Student: An isoleucine near the start of the target chain sits nestled among binder side chains. What are these proteins?

Tutor: The target is a small-conductance mechanosensitive channel from Algoriphagus, possibly just one domain of it, and its partner is a 90-residue minibinder. All structures and binding changes here are computed, not measured.

Student: The target sequence is: MDILKTALLEMCRKNKKAFFYPEDILKIMFPEDWDQFLPELKSLLEELLQEGEIVLKSKDPKIQFSELSNYSFKIKCNTKP

The binder starts as: SPEEEEDMRVVREIIDELIPGLSPETKEKILDVKERGFASEPDREEVERYAEELAEIFEEARGQLPPGMSLPELAGLFRFLLALMFLPNN

This is the structural model for those sequences.
């Protein structure tokens, strides 16, 4: 089991029907160094998005997923209880 | 509370899946830190002390960790699990 995926699934369990900022997970885990883990987070989110496990919410539909660190994307989990 | 019971069960499952070679004594130390966090409403300084205690537990247990597992990432995960009790429920 991937450490970052484990953290994401726990956030999903606590926020079953709510949108949240995925980078908040990294900020809590690594308060001083969180941005160095953004590539790993983006890879995980791409996988989950492709599998239909999450949905995105963005204010500007033209903002690409690859620019996660430059804007606020929220996600919501499509996990079953 | 049912929510606290679920959280502790999840922490036990995470330990067993990620660190199956962890000694029972070390596992209980980790669970004790998490349980004490639920038993009180700690302020920010107390949360940081709990996080430091967890980091020390993992450092002492380095030889029990899977090959290639990152101590900083593991400590970060458990810091995150401890902090979840302070996140707003939505």
């Amino acid at each position: 089991m991937d450490i970052l995926k484990t953290a994401l699934l726990e956030m999903c369990r606590k926020n079953k029907k709510a949108f949240f900022y995925p980078e908040d997970i990294l900020k809590i885990m690594f308060p001083e160094d969180w941005d160095q883990f953004l590539p790993e987070l983006k890879s995980l989110l791409e996988e989950l998005l492709q599998e239909g496990e999450i949905v995105l919410k963005s204010k500007d539909p033209k903002i690409q997923f690859s620019e996660l660190s430059n804007y606020s994307f929220k996600i919501k989990c499509n996990t079953k209880p | 509370s049912p929510e606290e019971e679920e959280d502790m069960r999840v922490v036990r499952e995470i330990i067993d899946e990620l660190i199956p070679g962890l000694s029972p004594e070390t596992k209980e130390k980790i669970l004790d830190v998490k349980e004490r966090g639920f038993a009180s409403e700690p302020d920010r300084e107390e949360v940081e002390r709990y996080a430091e205690e967890l980091a020390e537990i993992f450092e002492e247990a380095r030889g029990q960790l899977p090959p290639g597992m990152s101590l900083p990432e593991l400590a970060g995960l458990f810091r995150f699990l401890l902090a979840l009790m302070f996140l707003p429920n939505n």

How do they meet?

Tutor: Mainly through binder helices 1 and 4. They face a target helix carrying that isoleucine, Ile3, along with Thr6, Ala7, Glu10, Arg13 and Lys14, beside a nonpolar patch around target Ile28, Met29 and Phe30. Each mutant is compared with the working design, the best so far.

Student: Take the binder substitutions E6R, D7R, V10L and E73I. Glu6 grazes target Arg13, Asp7 salt-bridges target Arg13 and Lys14, Val10 meets target Glu10 and Arg13, and Glu73 lies against target Ile3, Phe30 and Phe37. Briefly, the effect on binding?

Tutor: Predicted to impair it. Ile73 keeps the nonpolar contacts, but the salt bridges vanish and the new arginines sit near target Arg13 and Lys14. Repulsion is plausible, though no substitution is isolated.

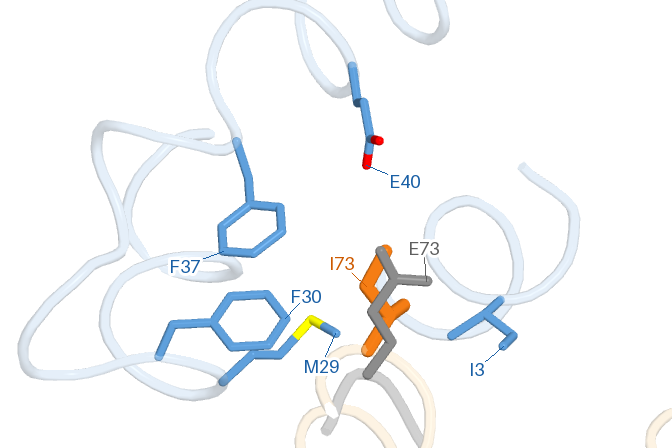
E73I near target Ile3, Phe30, Phe37 and Glu40, with the old side chain gray, the new one orange and target residues blue. Here and below, any dashes link polar atoms that lie close in one sampled model; the description keeps to bonds found in a majority of the models.

Student: Is V10T alone, at the valine touching target Glu10 and Arg13, predicted to strengthen or weaken binding?

Tutor: Neither; it stays about the same. Thr10 hydrogen-bonds to target Arg13 while binder Asp7 loses its salt bridge there, perhaps an even trade.

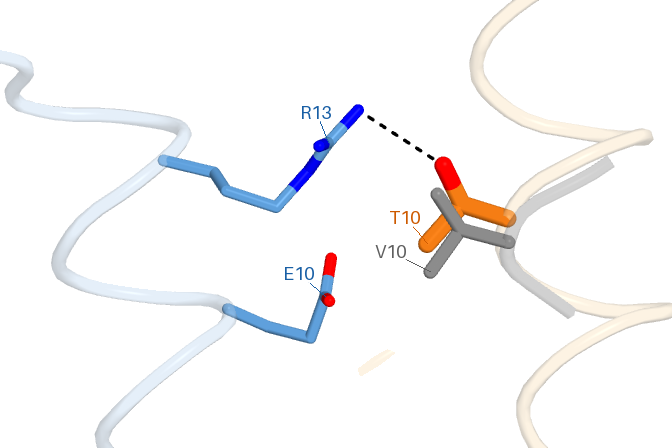
V10T with target Glu10 and Arg13.

Student: Binder Glu6 skims target Arg13, Leu74 touches target Ile3, Ala83 brushes target Ile28, and Leu84 rests on target Glu10 and Lys14. With E6A, L74M, A83I and L84S, would binding get stronger?

Tutor: No, it is expected to stay about the same. Met74 keeps its partner and Ile83 settles against target Ile28, but little Ser84 hardly reaches the target. Gain and loss may cancel.

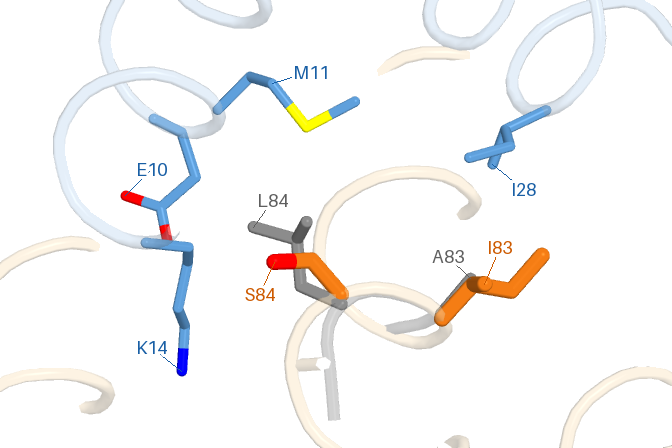
L84S and A83I with target Glu10, Met11, Lys14 and Ile28.

Student: Now I14V, E73M, L77A and F80Y. Binder Ile14 touches target Thr6 and Glu10, and Glu73 the patch around target Phe30. Leu77 covers target Ile3, Thr6 and Ala7, and Phe80 spans target Ala7, Met11, Ile25, Ile28 and Met29. What happens to binding?

Tutor: Predicted to impair it severely, with no reliable binding arrangement. Shrinking Leu77 could leave a hollow, and tyrosine brings a hydroxyl into nonpolar surroundings, but the causes cannot be separated.

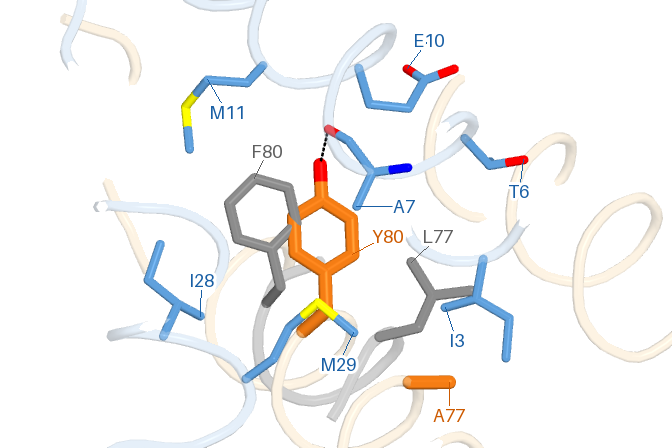
F80Y and L77A with target Ile3, Ala7, Met11, Ile28 and Met29.

Student: Binder Glu17, in helix 1, only grazes target Met1. Is E17R predicted to strengthen or weaken binding?

Tutor: To strengthen it, so this becomes the working design. Arg17 just reaches target Thr6, and binder Leu84 gains a backbone hydrogen bond with target Lys14. These modest changes do not fully explain the gain.

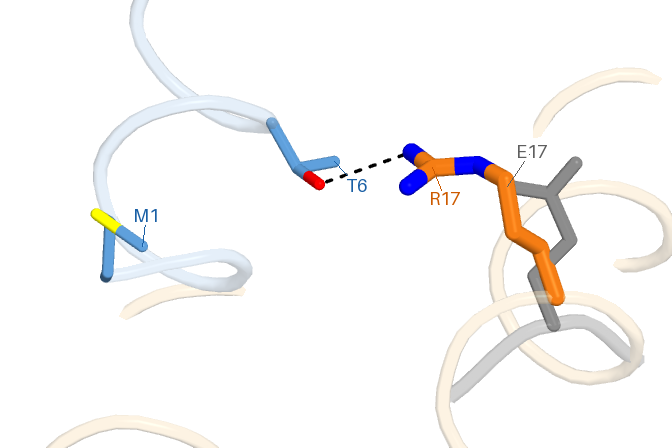
E17R with target Met1 and Thr6.

Student: Consider D7N, V10I, F80A and M85A. Binder Asp7 and Val10 now only skim target Arg13, Phe80 fills the patch from target Met11 to Met29, and Met85 has no steady partner. Would binding get stronger?

Tutor: Yes, in the prediction, and all four join the working design. Ile10 leans on target Arg13, while Asn7, Ala80 and Ala85 make only glancing contact. None can take individual credit, but the large ring at 80 appears dispensable in this combination.

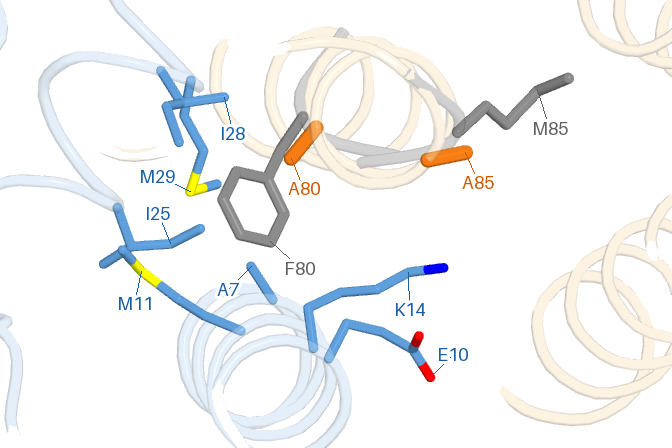
F80A and M85A with target Met11, Lys14, Ile25, Ile28 and Met29.

Student: Binder Ser70 and Leu74 brush target Ile3, Ala80 skims target Ile25, Ile28 and Met29, and Leu84 lies on target Glu10, Met11 and Lys14. Briefly, S70D, L74V, A80K and L84V?

Tutor: Predicted to impair binding greatly, leaving no dependable complex. Lysine's charge facing a nonpolar patch is one suspect; shortening both leucines is another.

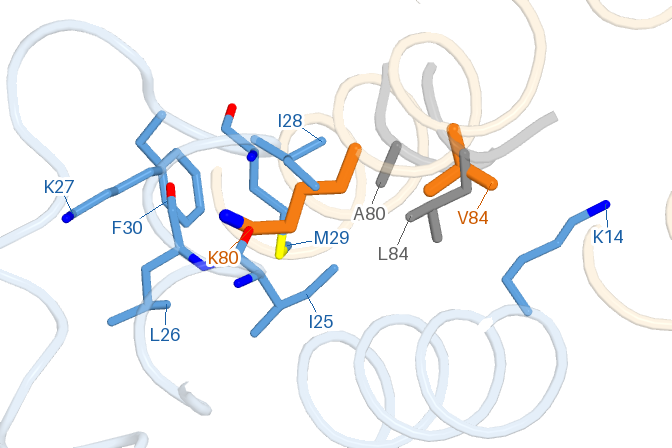
L84V and A80K laid onto the earlier design's pose, with target Lys14, Ile25, Ile28 and Met29.

Student: Binder Leu18 lightly touches target Asp2, Ile3 and Thr6. Should L18R strengthen or weaken binding?

Tutor: It is predicted to weaken it. Arg18 meets target Asp2 and hydrogen-bonds to target Thr6, but binder Arg17 loses the hydrogen bond it makes to that threonine in the working design. The neighbors may compete.

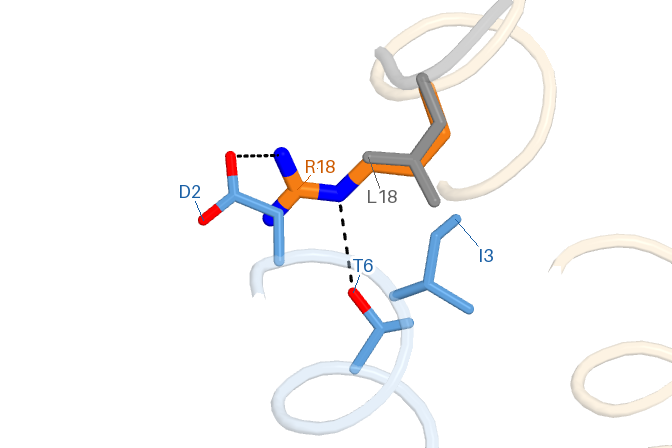
L18R with target Asp2, Ile3 and Thr6.

Student: Asn89, in the binder's tail, grazes target Met11, Lys14 and Asn15. With N89D, would binding get stronger?

Tutor: No, modelled binding stays about the same. Asp89 finds no lasting partner despite the nearby lysine, perhaps because the tail is mobile.

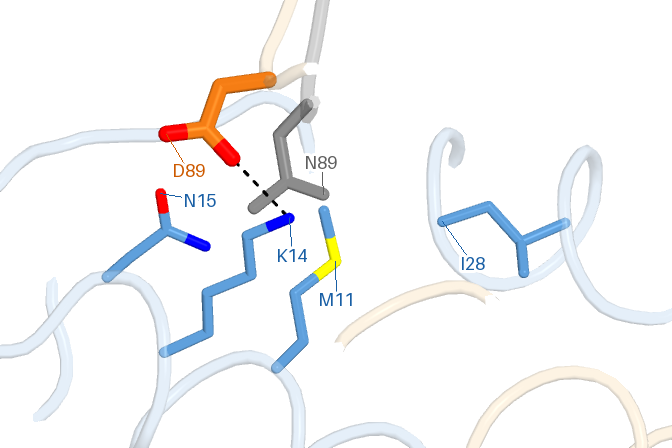
N89D with target Met11, Lys14 and Asn15.

Student: What about E73Y, L77Y, L84E and N89Y? Binder Glu73 and Leu77 flank target Ile3, Leu84 covers target Glu10, Met11 and Lys14, and Asn89 skims that lysine.

Tutor: Predicted to impair binding sharply. Tyr73 hydrogen-bonds to target Glu40 and Tyr77 reaches target Glu10, but Glu84 loses leucine's packing, Tyr89 holds nothing, and the binder shifts. The rings may be too bulky, or the new acid poorly placed.

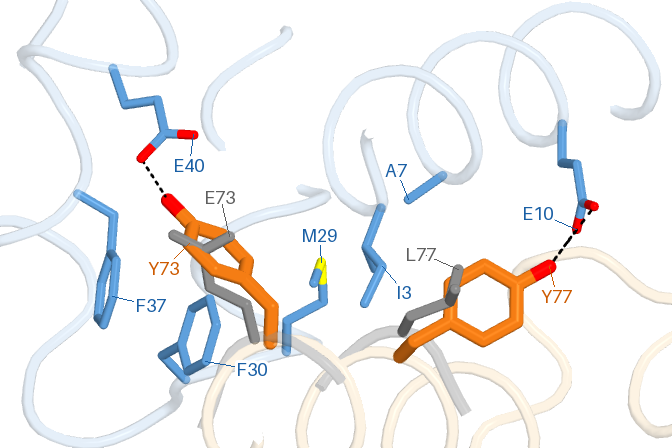
E73Y and L77Y with target Ile3, Ala7, Glu10, Phe30, Phe37 and Glu40.

Student: Binder Gly76, in helix 4, just brushes target Met29 and Phe30. Is G76L predicted to strengthen or weaken binding?

Tutor: To weaken it greatly. Leu76 meets target Phe30, but the binder moves, losing its Ile14 and Arg17 contacts with target Thr6 and its Met69 contact with target Ile3. Glycine probably permits a close approach that leucine blocks.

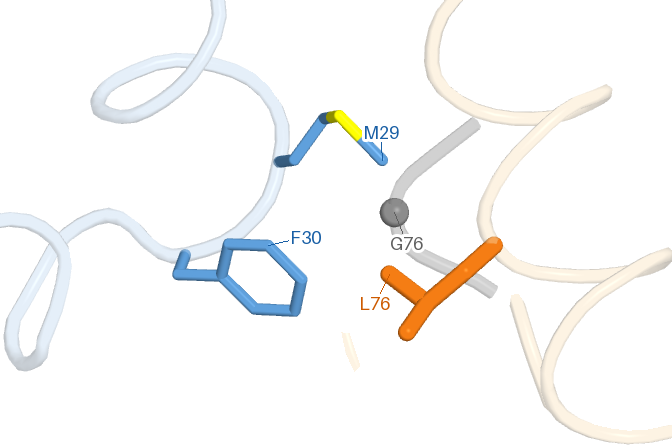
G76L with target Met29 and Phe30.

Student: Binder Leu77 sits on target Ile3, Thr6 and Ala7. If the binder carried L77M, would binding get stronger?

Tutor: No, it is predicted to become much weaker. Met77 loses target Ala7, and new hydrogen bonds from the binder's tail do not compensate. This spot seems to need leucine's particular shape, beyond mere hydrophobicity.

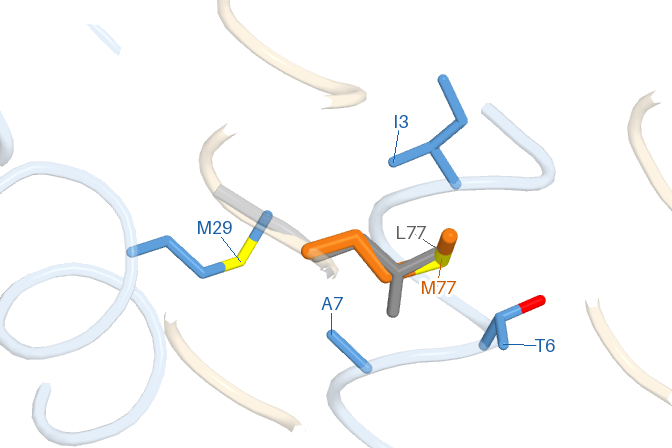
L77M with target Ile3, Thr6, Ala7 and Met29.

Student: Binder Glu73 touches target Ile3, Phe30 and Phe37, close to the like charge of target Glu40. Briefly, E73Q and binding?

Tutor: Essentially no predicted effect. Gln73 keeps the packing and hydrogen-bonds to target Glu40, so that repulsion may have cost little.

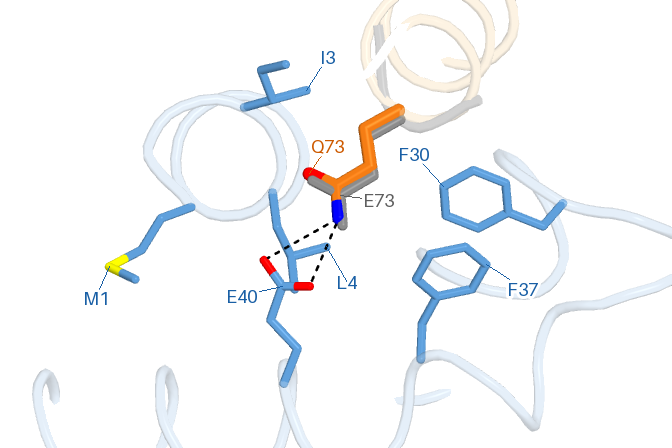
E73Q with target Ile3, Phe30, Phe37 and Glu40.

Student: Is L77T, replacing the leucine over target Ile3, Thr6 and Ala7, predicted to strengthen or weaken binding?

Tutor: To weaken it drastically, with no trustworthy placement of the binder. Threonine is shorter, polar and less comfortable in helices, so it probably cannot fill leucine's place.

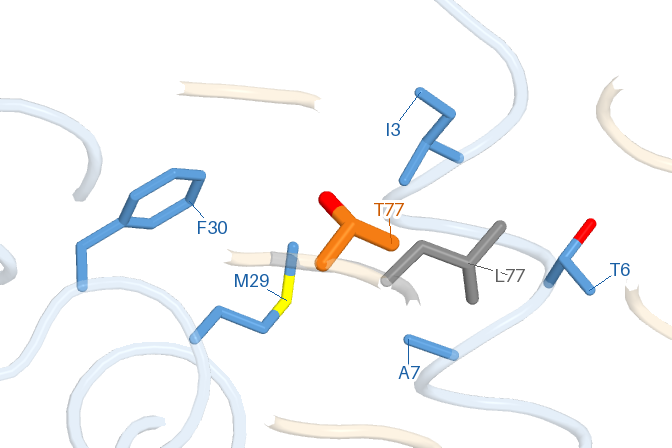
L77T with target Ile3, Thr6 and Ala7.

Student: Suppose binder Leu18, skimming target Asp2, Ile3 and Thr6, takes L18Y. Would binding get stronger?

Tutor: No, computed binding falls steeply. Tyr18 presses against target Thr6 and hydrogen-bonds to it, while binder Arg17 again loses its bond. Both larger polar replacements seem to disturb that pairing.

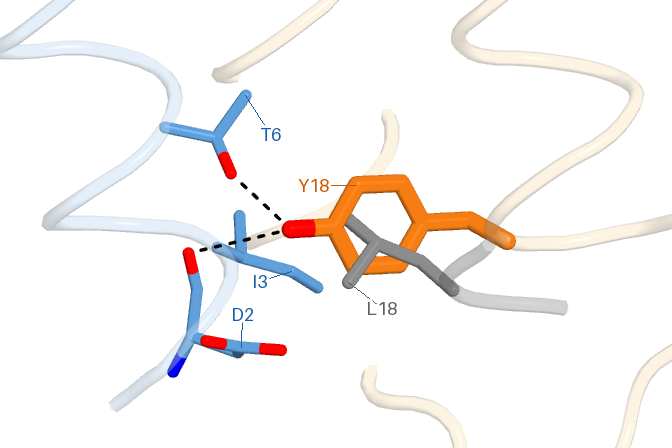
L18Y with target Asp2, Ile3 and Thr6.

Student: Binder Ala83 scarcely reaches target Ile28. What does A83V do to binding?

Tutor: Predicted to improve it, so it enters the working design. Val83 nestles against target Ile28, and binder Asn89 and Asn90 gain hydrogen bonds to target Lys14 and Asn15. Valine probably fills a small nonpolar gap. Isoleucine also reached that residue, but accompanying substitutions obscure its effect.

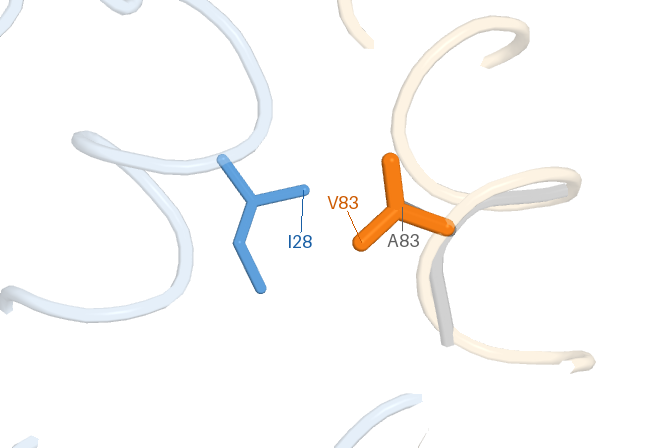
A83V with target Ile28.

Student: Binder Leu74 now rests against target Ile3. Is L74P predicted to strengthen or weaken binding?

Tutor: To weaken it severely; no convincing complex emerges. Proline lacks a backbone amide hydrogen and may distort helix 4, besides removing leucine's reach.

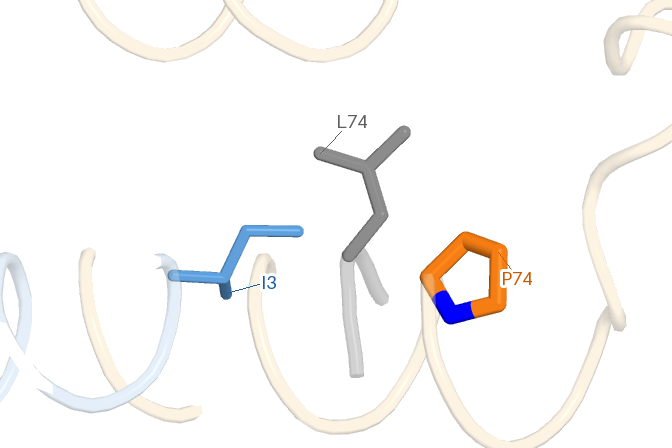
L74P with target Ile3.

Student: Binder Ala55, in helix 3, has no stable target contact. With A55E, would binding get stronger?

Tutor: No, predicted binding stays about the same. Glu55 makes no lasting contact either, presumably being too far away.

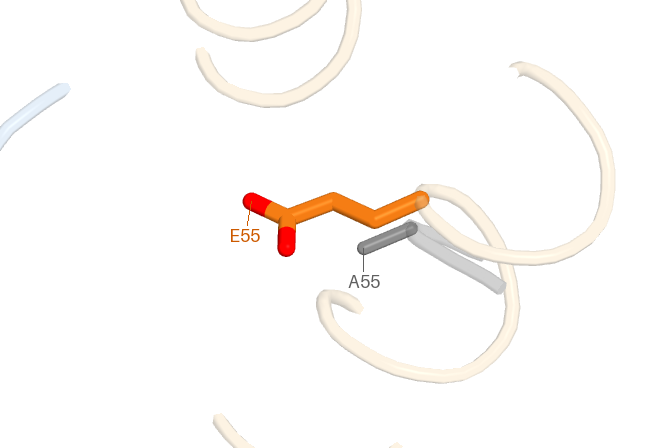
A55E, with no target residue close enough to be drawn.

Student: Which design comes out best overall?

Tutor: The one carrying D7N, V10I, E17R, F80A, A83V and M85A. Its interface is confidently modelled, and it is predicted to bind far better than the start.

Its sequence is: SPEEEENMRIVREIIDRLIPGLSPETKEKILDVKERGFASEPDREEVERYAEELAEIFEEARGQLPPGMSLPELAGLFRALLVLAFLPNN

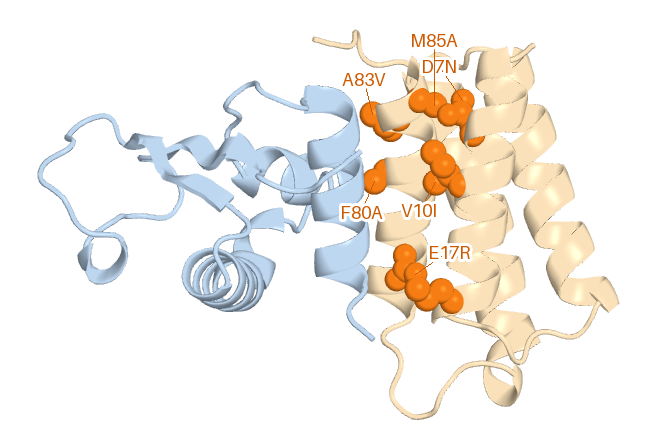
The whole final complex, with the target pale blue, the binder pale orange and side chains that differ from the start as orange spheres.

Student: So what does this target want from a binder?

Tutor: The predictions favor a closely fitted, mostly nonpolar helix 4. That means leucine at 77 over target Ile3, Thr6 and Ala7, glycine at 76 beside target Met29 and Phe30, and valine at 83 against target Ile28. Binder Met69 and Leu74 flank target Ile3, while Leu81 and Leu84 cover target Glu10. Position 73 accepts glutamate or glutamine, and alanine suffices at 80 alongside its companion substitutions. In helix 1, they favor Arg17 hydrogen-bonding to target Thr6, with Ile14 and Leu18 packed beside it. The tail adds hydrogen bonds to target Lys14 and Asn15.

They disfavor bulk at 76, methionine or threonine at 77, proline at 74 and large polar side chains at 18. Less certainly, they argue against positive charges facing target Arg13 and Lys14 or the nonpolar patch opposite binder position 80.